The starting design is an antibody Fv that does not settle into any reliable modelled position on its target, a bacterial PqqA binding protein.

Starting design: VH: EVQLVQSGAEVKKPGASVKVSCKASGYLFLFLMTHWVRQAPGQGLEWIGGISPFDGFKKYRRKFQGRVTMTADTSTSTVYMELSSLRSEDTAVYYCTRPNGFDDDALLHYWGQGTLVTVSS VL: DVQVTQSPSSLSASVGDRVTITCRSSQSISDDFGSNYLSWYLHKPGKAPQLLIYGASNRASGVPDRFSGSGSGTDFTLTISSLQPEDFATYYCLQDFYHPLTFGQGTKVEIK

Target: MAERLTMEDVPALARHFRLQWEEAQQAWVLLYPEGMVRLSPSAAEIMRRVNGATSVGGIMEELERAFPGADLRPDVMAFLEVAYERGWIRKKGG

Here is the predicted structure of the unmutated complex.
């Protein structure tokens, strides 16, 4: 396993990445100079909270309040790990 | 790996409703849309709509708007599609399907086994 | 809605034949970075559809290399280089760039 995220880490979008709604595709996309990533609606909900100020634990708490009734944490962590490994997000100060 | 297991075949009268379930195994259930596709006898594949289990975001093909309802039960990793005001032309095999992952270019990668819905008087 | 038209609607072929199926969309389904949002599926009665090709030209995991895809923009082709007995089926293309998702009408490949 590559380096992993902890609940205390503060993720931010990687340099030159930005999150944008694409009307033609009816999807949120993550744009960067060489391409784009089409996000699922739930991946977009997570990425909208990746702001360089909220810890992974804080993101979890926000999502649990917004979307009660499911055990979100394993899936949110799995998504953030994939995003980190693929270079979509970075650790602030890390 | 990912498996999508659908509920069993249904026989319905015109005007009734049917609710088909699709239980997912594996991870990423919450984060990927589940789509529904049907095939009527002698016809091609037809996309019906999709739902994001995480936040309940839904998109339906216009011809089904008003007759179809998609829901998700995140505690059981199950998506449902309910089709109301059934007509004989709604006789079809109904499939649930989803992408492989976040960066998969194909939205319809894994497929359930299909559920035959027969509408006859 | 984006229309996707397959050609031919059906064909008869023998084991070992080279088979070519085309798919044309009414609008470009390519993004600004050259990705094409066109997939090909194989479908047999009583079975779920099986993804063969995604992104116009990428074989899905486990798909034999006799299947290949090509094309960009509006014009796409599926080629089966040497037809096998298990390849007699109906083939569909799908565009998933625009909403709603739209399939081609299908191409039935039958044994001669």
């Amino acid at each position: 396993m590559a380096e992993r995220l902890t609940m205390e880490d503060v993720p931010a979008l990687a340099r030159h990445f930005r999150l944008q709604w694409e009307e033609a595709q009816q999807a949120w996309v993550l744009l960067y100079p060489e391409g784009m990533v089409r996000l699922s609606p739930s991946a977009a909900e997570i990425m909208r909270r990746v702001n360089g100020a909220t810890s992974v634990g804080g993101i979890m708490e926000e999502l649990e309040r917004a979307f009660p009734g499911a055990d979100l944490r394993p899936d949110v962590m799995a998504f953030l790990e994939v995003a980190y490994e693929r270079g979509w997000i970075r650790k602030k100060g890390g | 790996e990912v498996q999508l297991v659908q509920s069993g075949a249904e026989v319905k009268k015109p005007g009734a409703s049917v609710k088909v379930s699709c239980k997912a195994s594996g991870y990423l259930f919450l984060f990927l849309m589940t789509h529904w596709v049907r095939q009527a006898p002698g016809q091609g594949l037809e996309w019906i709509g999709g739902i994001s289990p995480f936040d309940g975001f839904k998109k339906y093909r216009r011809k089904f708007q008003g007759r179809v309802t998609m829901t998700a039960d995140t505690s059981t990793s199950t998506v449902y599609m309910e089709l109301s005001s059934l007509r004989s032309e709604d006789t079809a095999v109904y499939y649930c399907t989803r992408p492989n992952g976040f960066d998969d270019d194909a939205l319809l990668h894994y497929w359930g086994q299909g559920t035959l819905v027969t509408v006859s008087s | 809605d984006v229309q996707v038209t397959q050609s031919p609607s059906s064909l008869s072929a023998s084991v070992g034949d080279r088979v070519t199926i085309t798919c044309r969309s009414s609008q470009s389904i390519s993004d600004d970075f050259g990705s094409n949002y066109l997939s090909w599926y194989l479908h047999k009665p009583g079975k779920a559809p099986q993804l063969l090709i995604y992104g116009a030209s990428n074989r899905a995991s486990g798909v034999p290399d006799r299947f290949s895809g090509s094309g960009s923009g509006t014009d796409f082709t599926l080629t089966i280089s040497s037809l096998q007995p298990e390849d007699f089926a109906t083939y569909y293309c799908l565009q998933d760039f625009y909403h709603p998702l739209t399939f081609g009408q299908g191409t039935k490949v039958e044994i001669k």

Every structure and binding effect described here is a computational prediction, with nothing measured. Binder residues are marked HC (heavy chain) or LC (light chain), and unmarked residues belong to the target. Numbering runs sequentially along each chain and follows no antibody scheme. Each design is compared with its parent, the best design so far.

Should LC D32R, a CDR-L1 swap at an aspartate with no reliable contacts to read, bind worse than the start? No, it is predicted to bind better, and it becomes the parent. LC R32 forms a salt bridge with E22 on a target strand, so replacing a negative charge with a positive one probably helps anchor the loop.

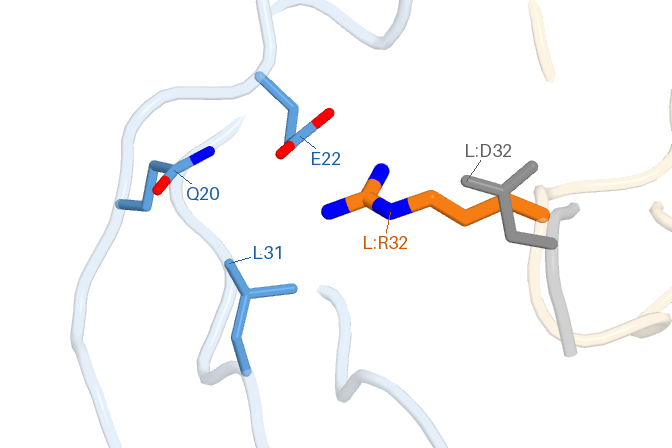
LC D32R near Q20, E22 and L31, with the old side chain gray, the new one orange and target residues blue. These views use one predicted model apiece and draw its polar contacts as dashes; a bond that most other predictions lack is treated as absent in the text.

HC L107 in CDR-H3 grazes R38, and LC Y37 in CDR-L1 rests against it. What does HC L107Y + LC Y37L do to recognition? Predicted recognition suffers badly, and the parent stays. No reliable pose remains. The fit around R38 may depend on which side supplies the ring, though either swap could be responsible.

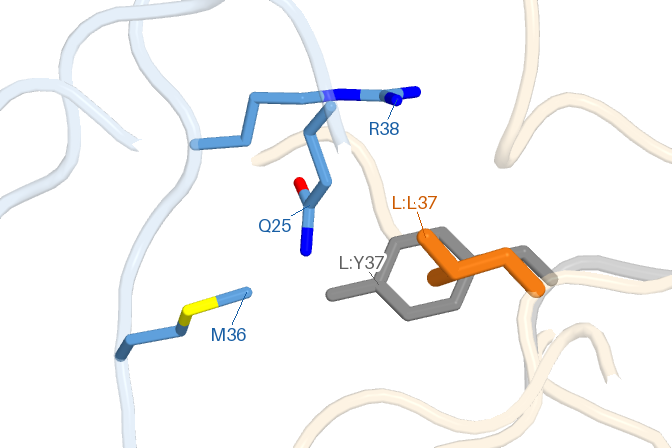
LC Y37L with target Q25, M36 and R38.

HC L28 in CDR-H1 brushes D75, while LC R32 pairs with E22. Is HC L28H + LC R32N harmful or helpful? Very harmful, according to the prediction, so it is dropped. The binder loses its defined placement. Removing the salt bridge is a plausible cause, but the histidine may contribute.

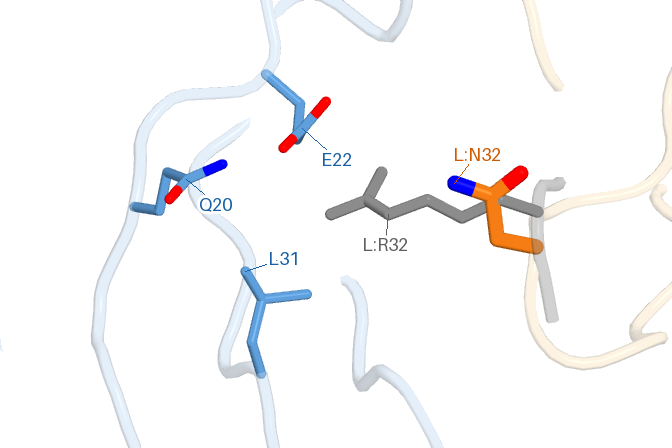
LC R32N with target Q20, E22 and L31.

LC Y98 in CDR-L3 lies against A24. Would ordering LC Y98F give a better binder? No, an equivalent one is expected, and the parent stays. The ring now only skims A24, and HC F54 loses touch with L63. The hydroxyl seems to add little.

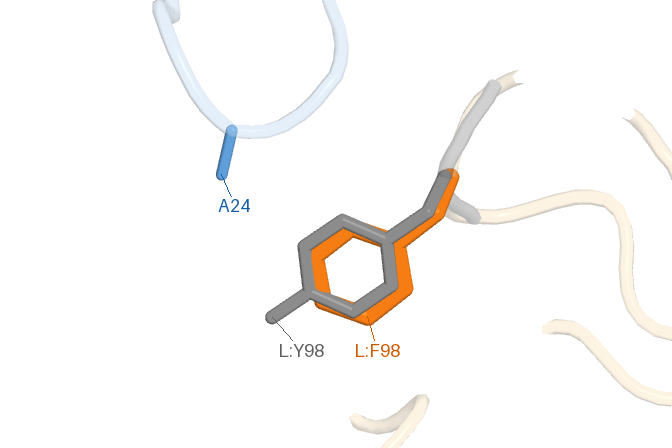
LC Y98F with target A24.

HC Y27 in CDR-H1 has no lasting contact, whereas HC F54 in CDR-H2 nestles among S42, E45, L63, F67 and L72. How does HC Y27R + HC F54D change affinity? It is predicted to lower it sharply, and the pair is discarded. No dependable pose emerges. Aspartate is probably unwelcome among hydrophobic residues and beside acidic E45, although its effect is not isolated.

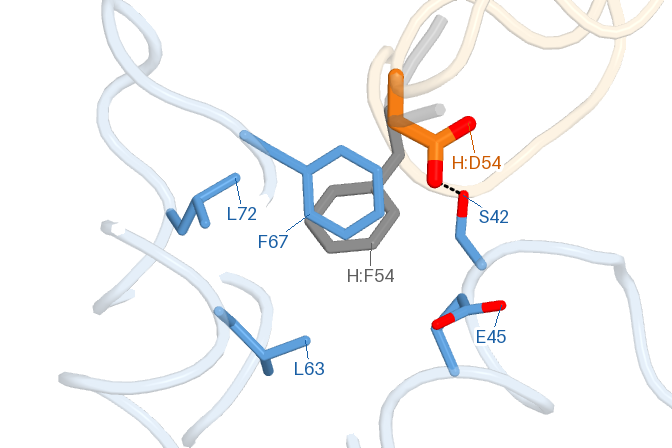
HC F54D with target S42, E45, L63, F67 and L72.

HC F31 in CDR-H1 touches S42, I46, D75 and V76, with backbone hydrogen bonds to S40 and S42. Should HC F31Y bind worse? No, it is predicted to bind about as well as the parent, which stays. Both bonds survive, the ring trades I46 and V76 for F79, and HC F54 leaves E45. These changes may roughly cancel.

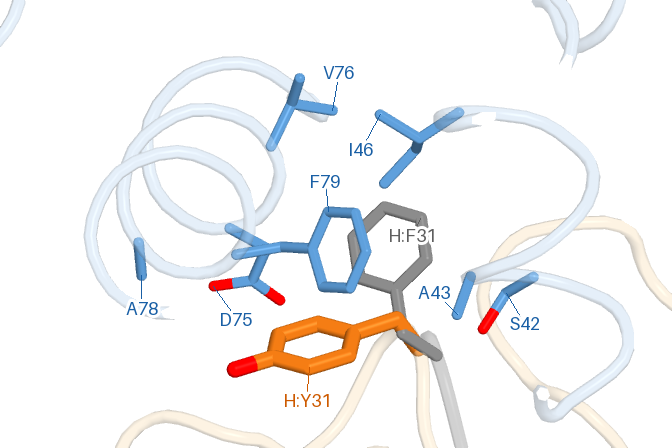
HC F31Y with target S42, I46, D75, V76 and F79.

What happens to recognition when HC F31V removes that same ring from beside I46 and D75? Predicted recognition improves greatly, making this the parent. Valine keeps the S40 bond, gives up the one to S42, and sits against A43, D75 and F79. HC L30 gains a backbone hydrogen bond to S42, HC F54 trades E45 for I46, and LC F97 reaches A24. A smaller hydrophobic group probably lets the loop seat better against the target helices.

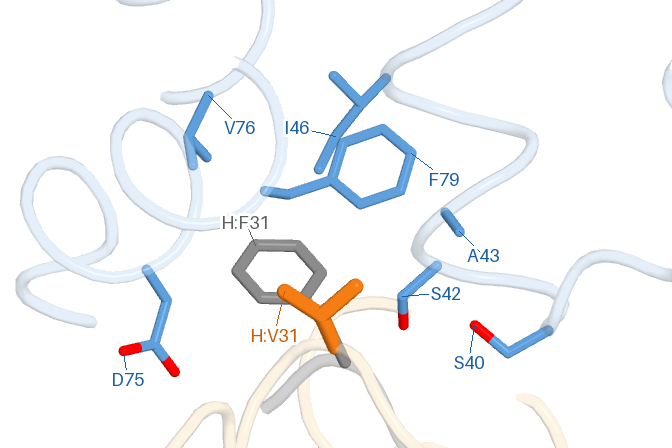
HC F31V with target S40, S42, A43, I46, D75 and F79.

HC F54 now contacts S42, I46, L63, F67, L72 and V76. Is HC F54Y harmful or helpful? Severely harmful in the model, so the parent stays. The pose becomes uncertain, suggesting that this hydrophobic pocket has neither room nor a bonding partner for a hydroxyl.

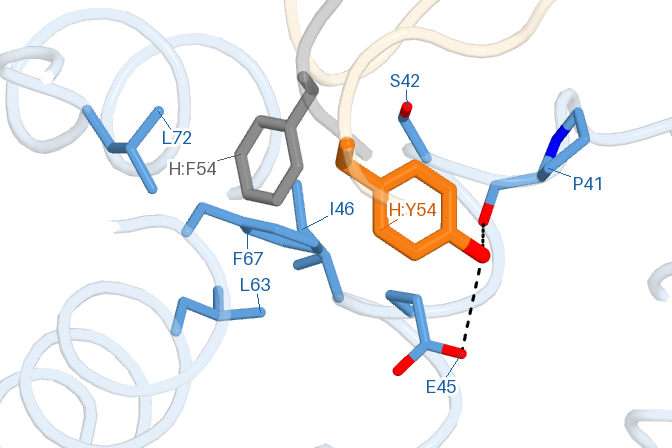
HC F54Y with target S42, I46, L63, F67 and L72.

With HC F54 in that pocket and LC S35 in CDR-L1 making no regular contact, would HC F54L + LC S35K give a better binder? Yes, a better one is predicted, and both swaps carry forward. Leucine touches S42, I46, F67 and L72. New hydrogen bonds involving backbone link S42 to HC S52, HC L54 and HC D55, and HC F102 reaches L39. Leucine may let CDR-H2 settle closer, but the lysine, though it finds no steady partner, could share the credit.

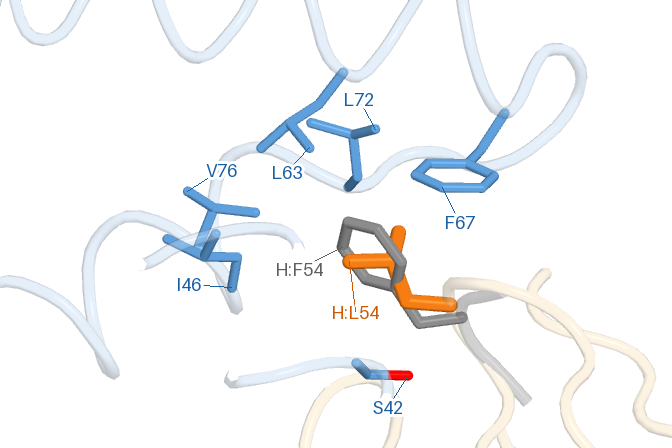
HC F54L with target S42, I46, L63, F67, L72 and V76.

HC F102 in CDR-H3 lies against L39, A43, F79 and W88. How does HC F102P change affinity? Predicted affinity hardly moves, and the parent stays. Proline touches F79 and V82, and HC D103 picks up W88, perhaps offsetting losses that include the HC V31 contact with I46 and the HC D105 backbone bond to R38.

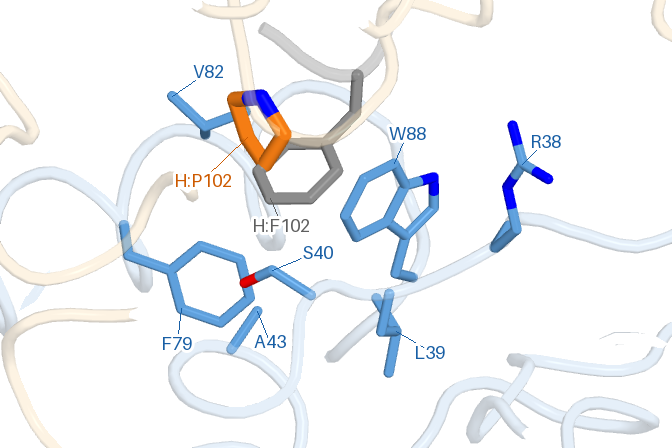
HC F102P with target L39, A43, F79, V82 and W88.

HC F29 in CDR-H1 makes a backbone hydrogen bond to D75, and HC D103 in CDR-H3 a salt bridge with R86. Should HC F29T + HC D103E bind worse? No, it is expected to match the parent, which is retained. Both interactions persist, probably because one needs only backbone and the other a negative charge. The glutamate also leans on R86 and HC D55 on S42, while HC L30 loses its S42 bond and HC L54 its packing against S42 and I46.

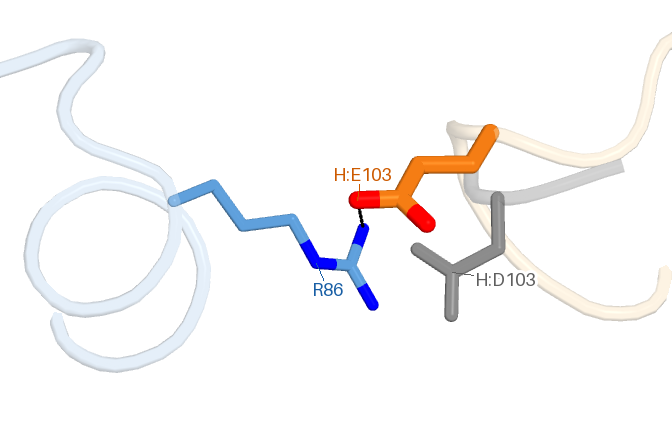
HC D103E with target R86.

HC Y27 now grazes V82, and HC S52 in CDR-H2 touches P41 and hydrogen bonds to S42. How does HC Y27V + HC S52Y affect recognition? Modelled recognition suffers greatly, so neither swap is kept. The valine meets A78, and the tyrosine covers S40 and P41 without bonding to S42. HC L30 also loses its S42 bond, and HC V31 shifts from A43 and I46 to S42. The bulky ring probably disrupts this network, though the valine may matter too.

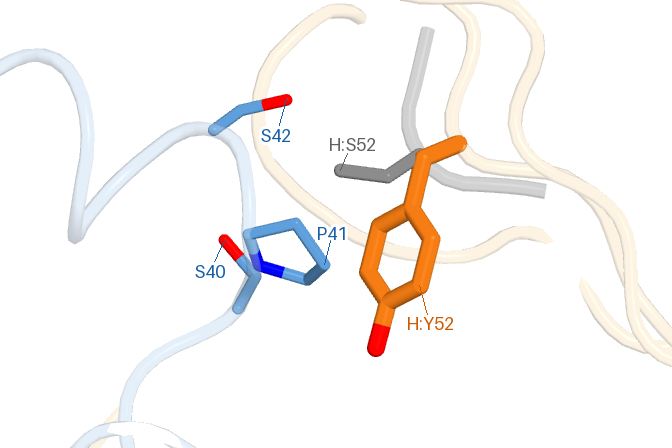
HC S52Y with target S40, P41 and S42.

Is HC D103E alone, lengthening the acid that pairs with R86, harmful or helpful? Neither, by prediction, and the parent stays. The salt bridge holds, although HC V31 slips from I46 and HC F102 from L39. Flexible R86 seems to accommodate either acid.

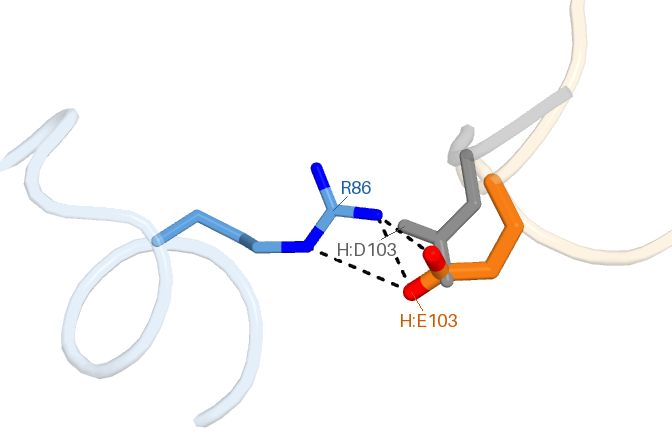
HC D103E beside target R86.

LC Y98 still rests on A24. Would LC Y98F give a better binder in the current parent? No, again the prediction is an equivalent one, so tyrosine stays. Contact with A24 thins and HC F102 leaves L39, apparently at little cost.

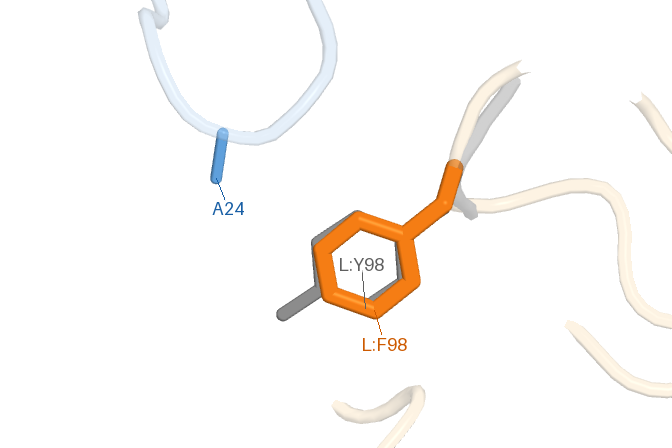
LC Y98F beside target A24.

HC D55 in CDR-H2 bonds to S42 and touches P41, F67 and the like-charged E45, while LC H99 in CDR-L3 brushes Q25. How does HC D55N + LC H99N change affinity? Computed affinity is essentially unchanged, and the parent stays. HC N55 keeps those contacts without the repulsion, LC N99 skims Q25 and Q26, and HC F102 loses L39. The contacts do not explain why relieving the repulsion brings no gain.

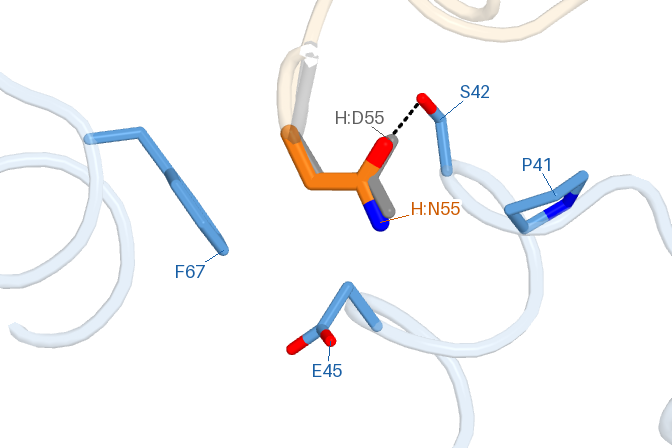
HC D55N with target P41, S42, E45 and F67.

LC F33 in CDR-L1 spreads over L31, E34, G35 and M36. Should LC F33H bind worse? No, about the same in the model, and it is not adopted. Histidine keeps only E34 and G35, and HC V31 loses I46, so the wider coverage seems dispensable.

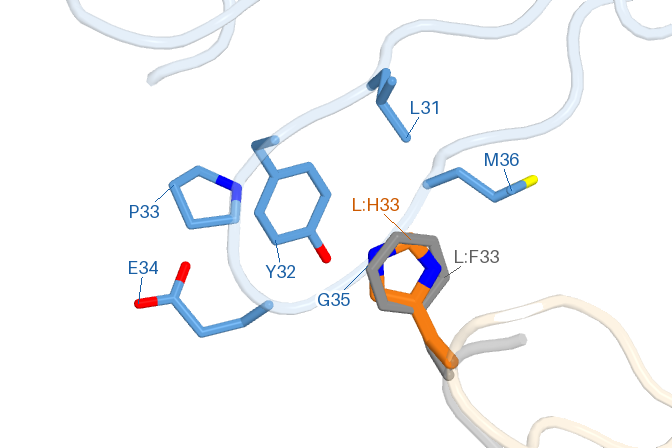
LC F33H with target L31, E34, G35 and M36.

What does LC F33Y, adding a hydroxyl to the ring over that same stretch, do to recognition? Predicted recognition looks essentially the same, and the parent stays. Tyrosine retains E34, G35 and M36 but not L31. This site is probably open enough to accept a polar group.

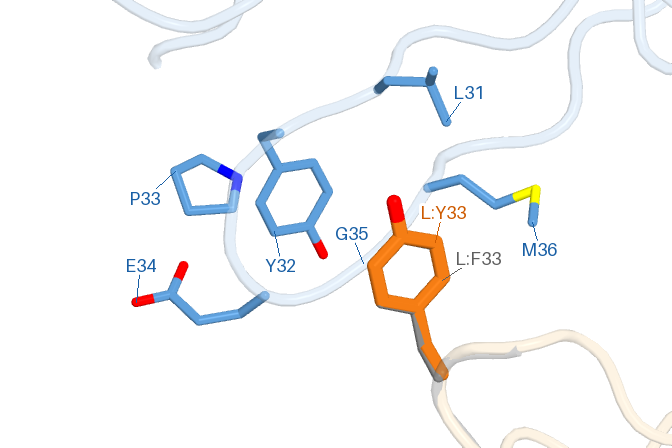
LC F33Y with target L31, E34, G35 and M36.

HC S52 engages P41 and S42, and LC F33 covers the turn around G35. Is HC S52T + LC F33S harmful or helpful? Neither, the prediction suggests, so the parent stands. Threonine keeps P41 and a hydrogen bond to S42, though not to its backbone, and serine touches only G35. HC L54 loses its S42 bond and F67, and HC F102 loses L39. New packing may compensate, with the threonine, HC V31 and HC D55 against S42 and LC R32 against L31.

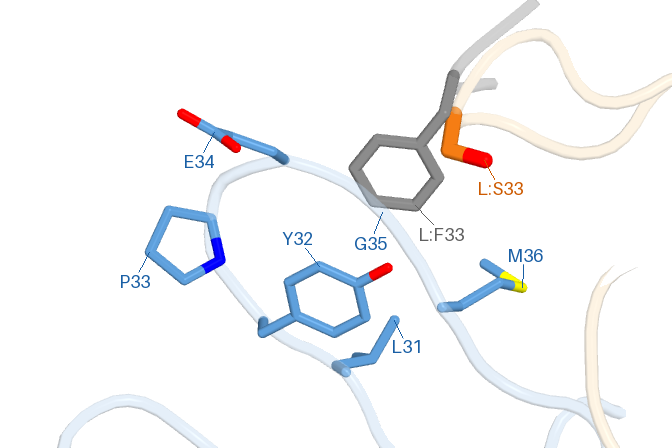
LC F33S with target L31, E34, G35 and M36.

The best design overall is HC F31V + HC F54L + LC D32R + LC S35K. It has a well-defined modelled interface and is predicted to bind far better than the start.

Its sequence: VH: EVQLVQSGAEVKKPGASVKVSCKASGYLFLVLMTHWVRQAPGQGLEWIGGISPLDGFKKYRRKFQGRVTMTADTSTSTVYMELSSLRSEDTAVYYCTRPNGFDDDALLHYWGQGTLVTVSS VL: DVQVTQSPSSLSASVGDRVTITCRSSQSISDRFGKNYLSWYLHKPGKAPQLLIYGASNRASGVPDRFSGSGSGTDFTLTISSLQPEDFATYYCLQDFYHPLTFGQGTKVEIK

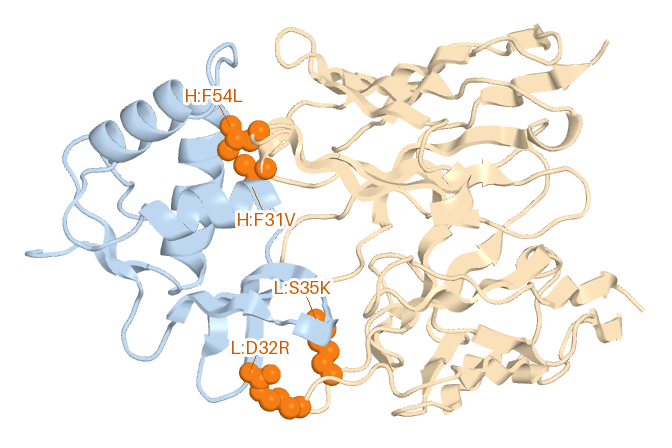
The whole final complex, with the target pale blue, the binder pale orange and side chains that differ from the start as orange spheres.

Against this target, the predictions favor compact hydrophobic side chains facing the helices: valine at HC 31 against A43, I46 and F79, and leucine at HC 54, tested only alongside LC S35K, against I46, F67 and L72. They also favor a small hydroxyl residue at HC 52 bonding to S42, supported by HC 55, and a CDR-H1 backbone placed to bond with S40, S42 and D75. Around this core, the favored design matches charges, with arginine at LC 32 for E22, either acid at HC 103 for R86, and LC D96, never varied, for R38.

The models tolerate the changes tried at LC 33, LC 98, LC 99, HC 29, HC 55 and HC 102 without rewarding them. They disfavor aromatic rings at HC 31 and tyrosine at HC 54. On the less certain evidence of paired swaps, they also argue against an acid at HC 54, bulk at HC 52, losing the positive charge at LC 32, and exchanging the side chains of HC L107 and LC Y37 around R38.